# Nanobody interface replacements against a DUF86 domain-containing protein

The target is a DUF86 domain-containing protein from Bacteroidales: MRERNRDKGRLEDIVFYSNNVKTILDGVSYEDFVNDIRIYYSVMKNIEIIGEAANMLSKDFIETHTELPWKQIIGMRHVLVHGYAQVSNVDLWDTARNDIDPLCQRVLAYLNEIDWQKWIDN

The starting nanobody, numbered sequentially along its chain, is: EVQLLESGGGEVQPGGSLRLSCAASGFTLSSYDMSWYRQAPGKQREWVSTIDRDGVTFYAESVKGRFTISRDNAKNTLYLQMSSLRAEDTAVYYCAKGPPSFSIFTGGSRSWGQGTLVTVKP

Predicted structure:
């Protein structure tokens, strides 16, 4: 469902699962990541959920908040769901280490700065 | 041709300060999100800070309150003012143009320059 009244909750989900990725990877090396299936697939699943939460954002939200590359974020979910066996370990790691934190911080700013009653009423 | 040139690194004592510079050419720096990343010896690159096109700033939790990202549009230059430096801040620092890449979707990593080395003595 891609209605405006759910956008806040979807952003909250992105933050929650972004924090999971950061927690899972605290003190984790690339070698640990690729050699421990519990770490590897936990990170992958959390990133998939972030992509799904982004996929469920309203069209209006996506079109009016272009500071983030929503096509790429949503596309992560499609790659992980439909092509997970072909996912590059280096690309998954790079996303988890370099892209999740700046995504999370921007989403936190949206949550703190948007007048959510005004957003829902429009 | 787009070029980013990092400078200003050096050796400092704990608690010390440095200002890093990133001279941009081939594009107008203020038209893009600009970021700092760092890579400690033997570790993976991590996001440090972003300044967006509107001048809004974001920081990784590990550097909040100690680092300040800024830009000088007349000089087409990005800065990172670092203070209260700690041993764990020792890293090569890189600047980057544009939003996070999300390389799972794009199928490739960003191109990175040489960076500038910051060493905080133990």
């Amino acid at each position: 469902m891609r209605e405006r009244n759910r956008d806040k909750g979807r952003l909250e989900d992105i933050v929650f699962y972004s924090n999971n990725v950061k927690t899972i990877l605290d003190g984790v090396s690339y070698e640990d990541f690729v050699n421990d299936i519990r770490i590897y697939y936990s990170v992958m699943k959390n990133i998939e959920i972030i992509g799904e939460a982004a996929n469920m954002l309203s069209k209006d939200f996506i079109e009016t908040h272009t500071e983030l590359p929503w096509k790429q974020i949503i596309g992560m979910r499609h790659v992980l769901v439909h092509g997970y066996a072909q996912v590059s370990n280096v690309d998954l790691w790079d996303t988890a280490r370099n892209d999740i934190d700046p995504l999370c911080q921007r989403v936190l700013a949206y949550l703190n700065e948007i007048d959510w009653q005004k957003w829902i009423d429009n | 041709e787009v070029q980013l040139l990092e400078s200003g690194g050096g050796e400092v004592q704990p608690g010390g300060s440095l200002r890093l510079s990133c001279a941009a050419s081939g594009f107008t720096l203020s038209s893009y999100d600009m970021s700092w990343y760092r890579q400690a010896p033997g570790k993976q690159r991590e996001w440090v800070s972003t300044i967006d096109r509107d001048g809004v700033t974001f920081y990784a939790e590990s550097v909040k309150g100690r680092f300040t990202i800024s830009r000088d549009n007349a000089k087409n230059t990005l800065y990172l003012q670092m203070s209260s430096l700690r041993a764990e801040d020792t890293a090569v620092y890189y600047c980057a143009k544009g939003p996070p890449s999300f390389s799972i979707f794009t199928g490739g990593s960003r191109s990175w320059g040489q960076g500038t080395l910051v060493t905080v003595k133990p």

All structures and outcomes below are computational predictions, and real binding may differ.

## The CDR3 loop around binder F102

The first design is P99Y/S101W/F105N. In the starting binder, P99 rests on target P69, S101 grazes target Q72, D94 and D99, and F105 lies against target K71, Q72 and G75. Predicted binding is reduced, so the starting sequence remains the current lead. No reliable binding geometry emerges, and the three effects cannot be separated.

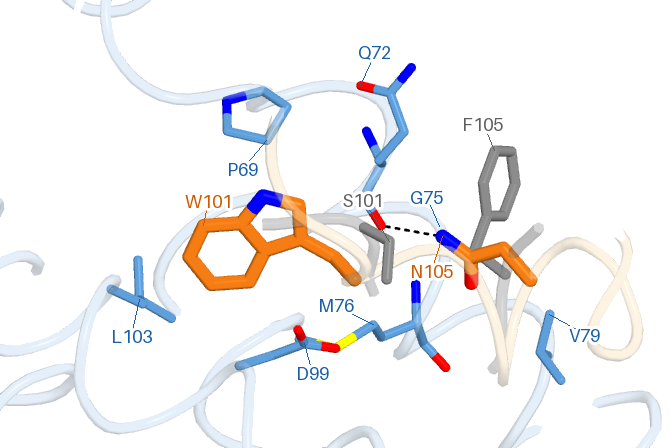
Binder F105N and S101W (old side chains gray, new orange) with target P69, Q72, G75 and D99 (blue). Each close-up shows one of several predicted models, with close polar atoms joined by dashes; the description keeps to bonds found in a majority of the models.

In R53F/F102Y, binder R53 only brushes target T66 and E67, whereas F102 sits among target P69, Q72, I73, M76, D99 and L103 and hydrogen-bonds to D99 through its backbone. The pair is predicted to be deleterious. The new contacts are uncertain, but this largely nonpolar pocket may accommodate a hydroxyl poorly.

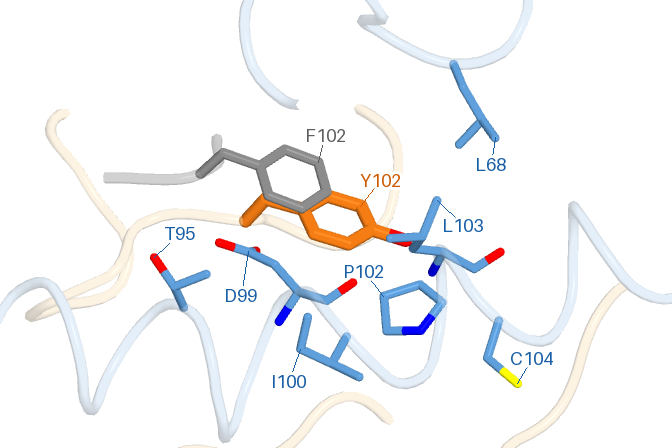
Binder F102Y, overlaid on the lead's pose, with target L68, D99, I100 and L103.

S101L/F102L puts leucine at both the lightly engaged serine and the pocket phenylalanine. The design is predicted to bind worse and cannot be placed reliably. Leucine retains hydrophobicity but may fill the pocket less completely than a ring.

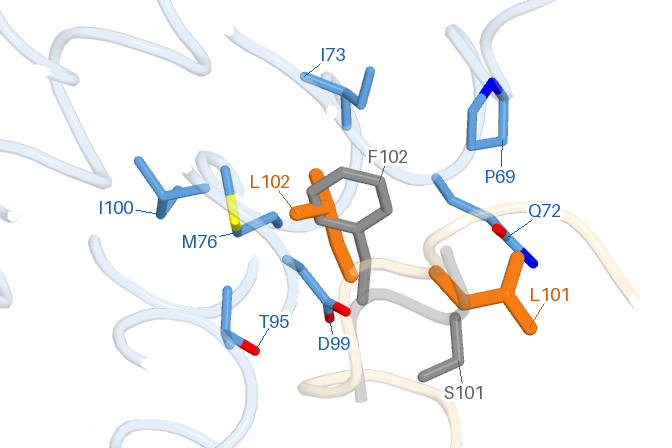
Binder F102L and S101L with target P69, Q72, I73 and M76.

P99N/F102K/F105L replaces the proline on target P69, the pocket residue and the ring beside target G75. Predicted binding is greatly reduced. Although the geometry is unresolved, burying a lysine charge near target I73 and M76 would plausibly be costly.

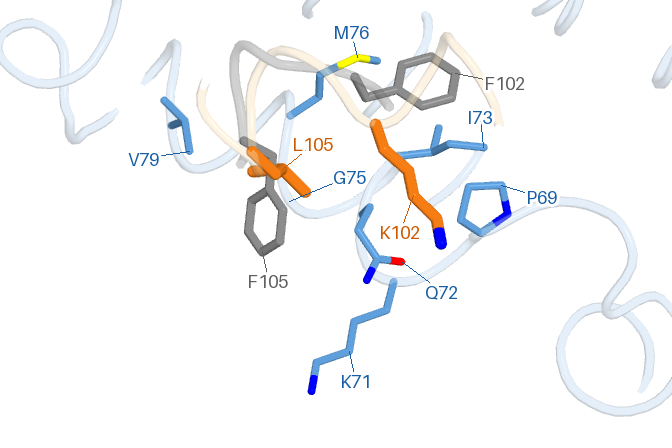
Binder F102K and F105L with target Q72, I73, G75 and M76.

## Target R106 and the CDR3 contacts

In D52E/T106G/S109T, binder D52 starts with a salt bridge to target R106, while T106 and S109 skim target Q72 and D91, respectively. The combination is predicted to be deleterious. Glutamate preserves the charge, and no dependable contacts are available to explain the decline.

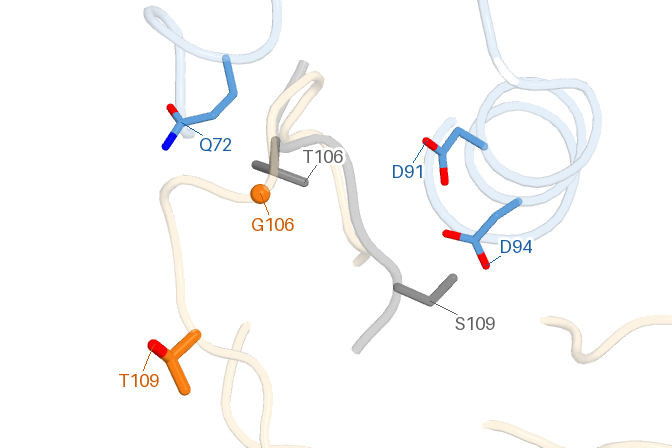
Binder S109T and T106G, overlaid on the lead's pose, with target Q72, D91 and D94.

P99A/F102L shrinks two binder residues that both touch target P69. This design is predicted to bind worse. Its placement is uncertain, but a looser loop or an underfilled pocket could contribute.

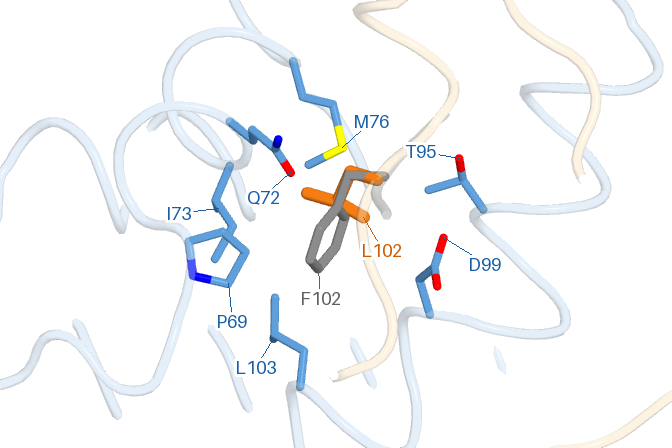
Binder F102L with target P69, I73, M76 and L103.

F58D/S101G/T106V changes a CDR2 ring that covers target Q105, R106 and A109, along with two CDR3 residues that graze target Q72. Predicted binding is sharply reduced, with no well-defined complex. Lost nonpolar packing may outweigh any attraction between aspartate and target R106, and glycine may also loosen CDR3.

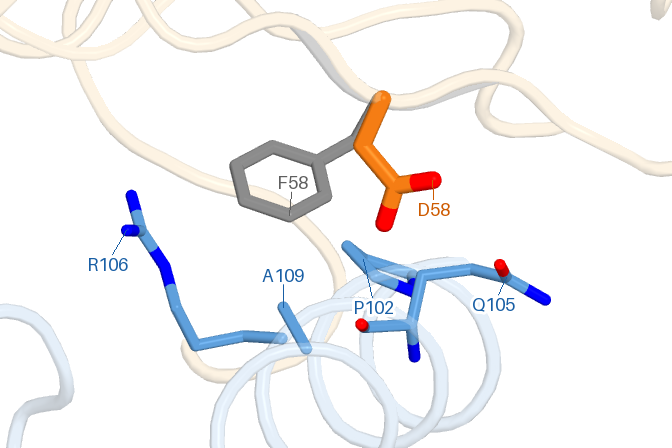
Binder F58D, overlaid on the lead's pose, with target P102, Q105, R106 and A109.

Next is D33Y/R53S/G108R. Binder D33 forms a salt bridge with target R106, R53 lies near target T66 and E67, and G108 brushes target D91. The replacements are predicted to be deleterious. Their contacts cannot be assigned, but tyrosine cannot supply the aspartate's charge, which may account for part of the loss.

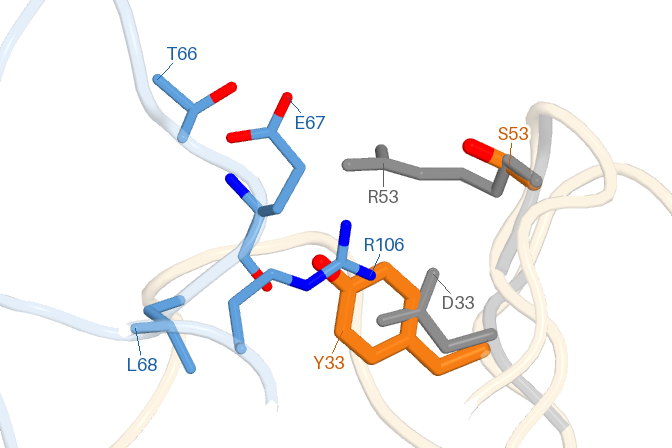
Binder D33Y and R53S, overlaid on the lead's pose, with target T66, E67 and R106.

## CDR3 along target D91 to P102

F102Y/S103L alters the pocket residue and binder S103, which hydrogen-bonds to target D94, to the backbone of D91 and, through its own backbone, to T95. Predicted binding is reduced, and the orientation is uncertain. Leucine has no hydroxyl and may crowd the helix, adding to any cost of tyrosine in the pocket.

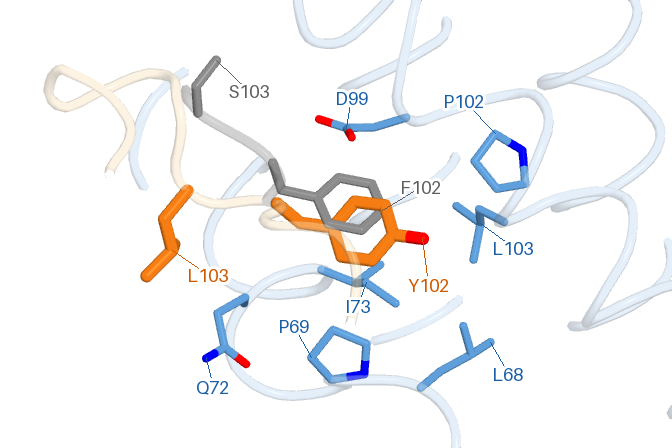
Binder F102Y and S103L with target P69, I73, D99 and L103.

P100H/F102L pairs the pocket leucine with a replacement of binder P100, which nestles against target D99 and P102. The design is predicted to bind worse and has no trustworthy arrangement on the target. Proline may help shape the turn that presents the pocket residue, though its effect is not isolated.

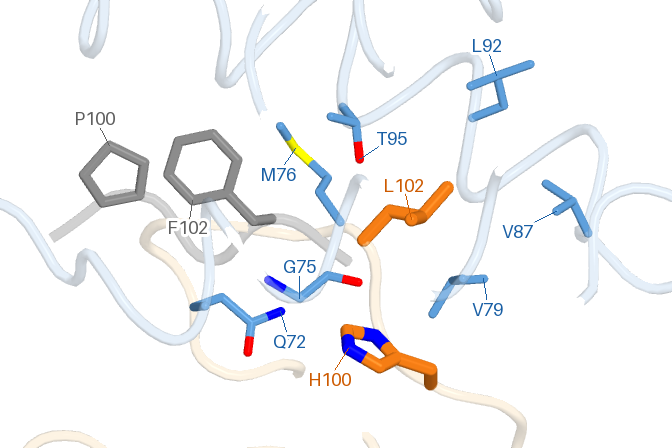
Binder F102L and P100H with target Q72, M76, V79 and T95.

## Target R106 and the surface around Q72

D52E/F105Q lengthens the acid paired with target R106 and replaces the ring lying on target K71, Q72 and G75. Predicted binding is improved, and this design becomes the current lead, carrying both replacements forward.

Binder E52 keeps the salt bridge, and binder Q105 still contacts target Q72 and G75, though no longer K71. Elsewhere, binder Q44 loses a hydrogen bond to target W93. Glutamine may suit this partly polar surface, with more reach than the asparagine tried earlier, but the contacts do not clearly explain the gain. Neither replacement can be credited alone.

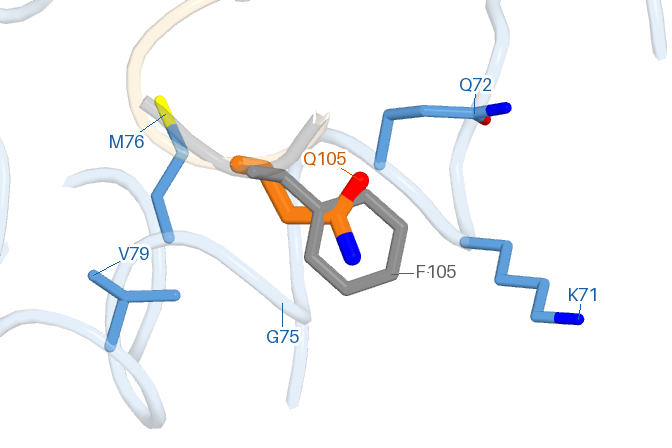
Binder F105Q with target K71, Q72, G75, M76 and V79.

S101L/F102L is now applied to this lead, in which S101 grazes target D94 and D99 and F102 retains its pocket contacts. The pair is again predicted to be deleterious. Binder L101 makes only glancing contact with target D99. L102 still meets target Q72, I73, M76 and D99, but loses P69, L103 and the backbone hydrogen bond to D99, which supports the inference that leucine is too small to span the pocket.

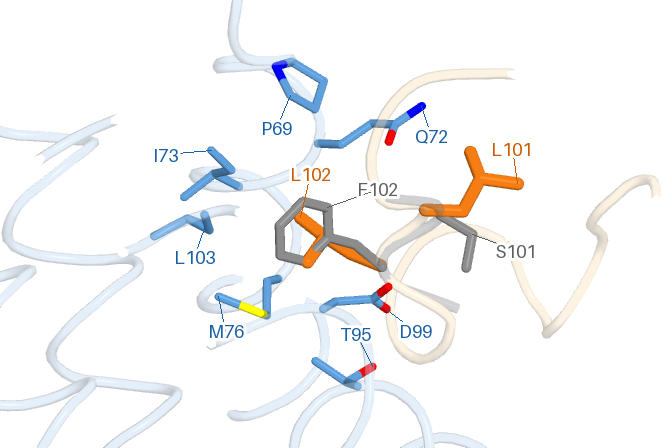
Binder F102L and S101L with target P69, I73, M76, D99 and L103.

## The CDR3 prolines and the pocket

V56E/P99H/P100Y replaces a valine at the fringe of target R106 and the two prolines resting on target P69, D99 and P102. The design is predicted to bind much worse. Its contacts are unresolved, but exchanging both rigid prolines for bulky aromatic residues may distort the loop.

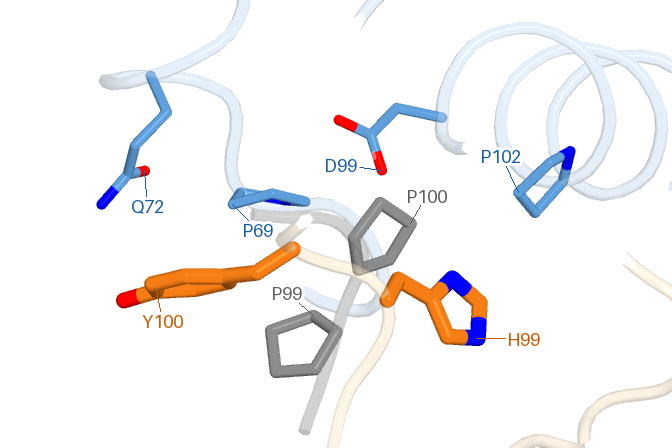
Binder P100Y and P99H, overlaid on the lead's pose, with target P69, Q72, D99 and P102.

P100N/F102N/G107R changes the proline on target D99 and P102, the pocket ring and a glycine that skims target D91. These replacements are predicted to be strongly deleterious, leaving no reliable geometry. A small polar amide is probably a poor match for the nonpolar pocket walls.

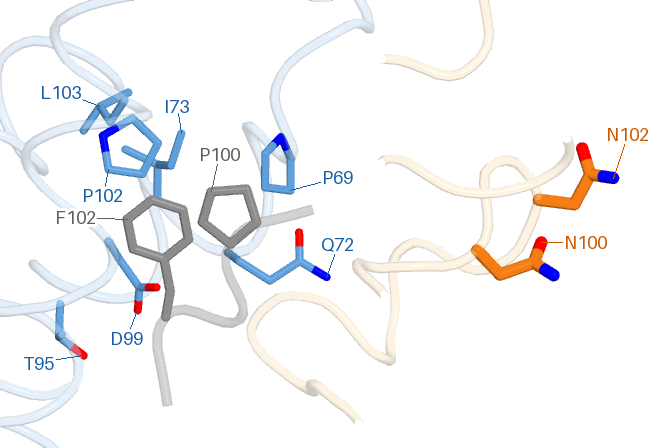
Binder F102N and P100N, overlaid on the lead's pose, with target I73, D99, P102 and L103.

P99A/F102W/G108I trims the proline on target P69, enlarges the pocket ring and adds a branched side chain near target D91. Predicted binding is greatly reduced. The placement is uncertain; tryptophan may be too large for the pocket, or the other replacements may reshape the loop.

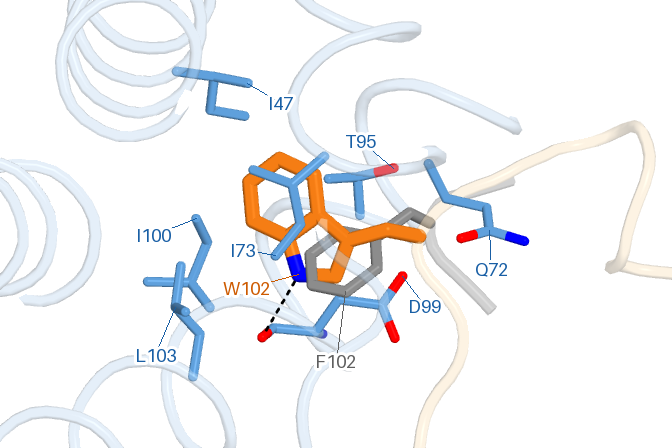
Binder F102W with target I47, I73, T95, I100 and L103.

## CDR2 and the contacts near target D91

E52I/G108Y replaces the glutamate paired with target R106 and the glycine beside target D91. The design is predicted to bind far worse, with no dependable structure. Isoleucine cannot form the salt bridge, and a large side chain at binder position 108 may also be disruptive.

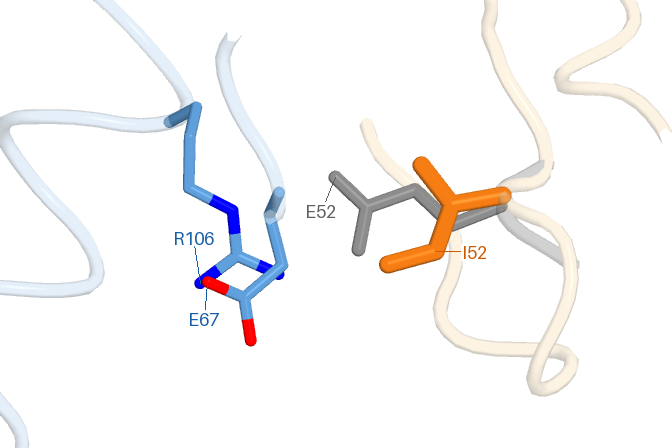
Binder E52I, overlaid on the lead's pose, with target E67 and R106.

In D54N/F58L/S103G, binder D54 has no persistent target contact, F58 covers target Q105, R106 and A109, and S103 touches target D91 and hydrogen-bonds to D94 and T95. The combination is predicted to be beneficial, and all three replacements join the current lead.

Binder N54 lightly touches target E67 and R106, L58 retains packing against R106 alone, and G103 only grazes D91, T95 and D99. Binder E61 gains a hydrogen bond to target Q105. Asparagine may relieve repulsion from target E67, which lies close to D54 in the starting model, and glycine may let CDR3 settle where leucine would crowd it. The individual contributions remain unknown.

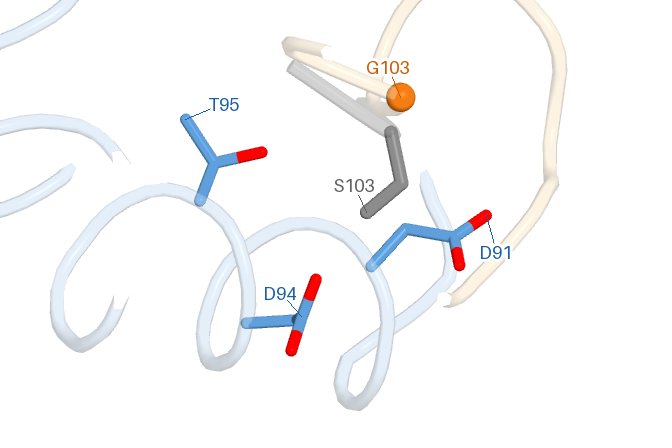
Binder S103G with target D91, D94 and T95.

## The whole interface

The best design overall is D52E/D54N/F58L/S103G/F105Q. It is predicted to bind far better than the start, and its interface is modelled with moderate confidence.

Its sequence is: EVQLLESGGGEVQPGGSLRLSCAASGFTLSSYDMSWYRQAPGKQREWVSTIERNGVTLYAESVKGRFTISRDNAKNTLYLQMSSLRAEDTAVYYCAKGPPSFGIQTGGSRSWGQGTLVTVKP

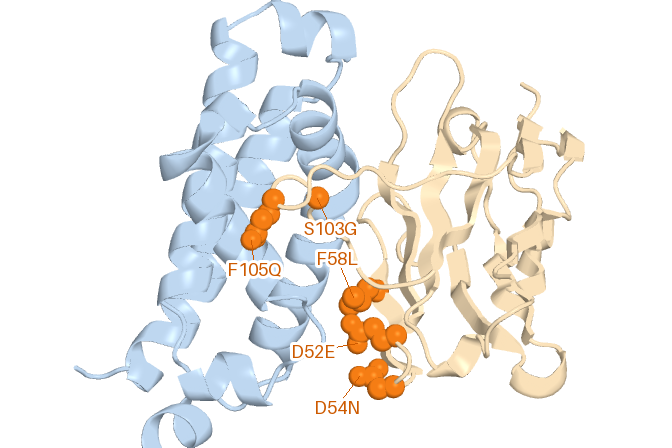
The final complex, with the target pale blue, the binder pale orange and side chains that differ from the start as orange spheres.

The predictions favor phenylalanine at binder position 102, spanning the pocket lined by target P69, I73, M76 and L103. Binder P100 packs beside it on target D99 and P102, and binder I104 covers a nonpolar patch that includes target M76, L80, V87 and L92. Framework residues Y37, Q44 and W47 add packing along target W93 to Q105, while binder E61 and K64 hydrogen-bond to target Q105. I104 and these framework residues are never varied, so their roles rest on modelled contacts alone.

Near target R106, the favored binder has an acid at position 52, a neutral amide at 54 and a nonpolar side chain at 58. In CDR3, it has glycine at 103 and glutamine at 105. The predictions disfavor designs that replace binder F102 or either CDR3 proline, remove an acid paired with target R106, put aspartate at 58, or add bulk at 103, 107 or 108. Because every design combines replacements, these preferences are inferences, and the one for F102 has the most consistent support.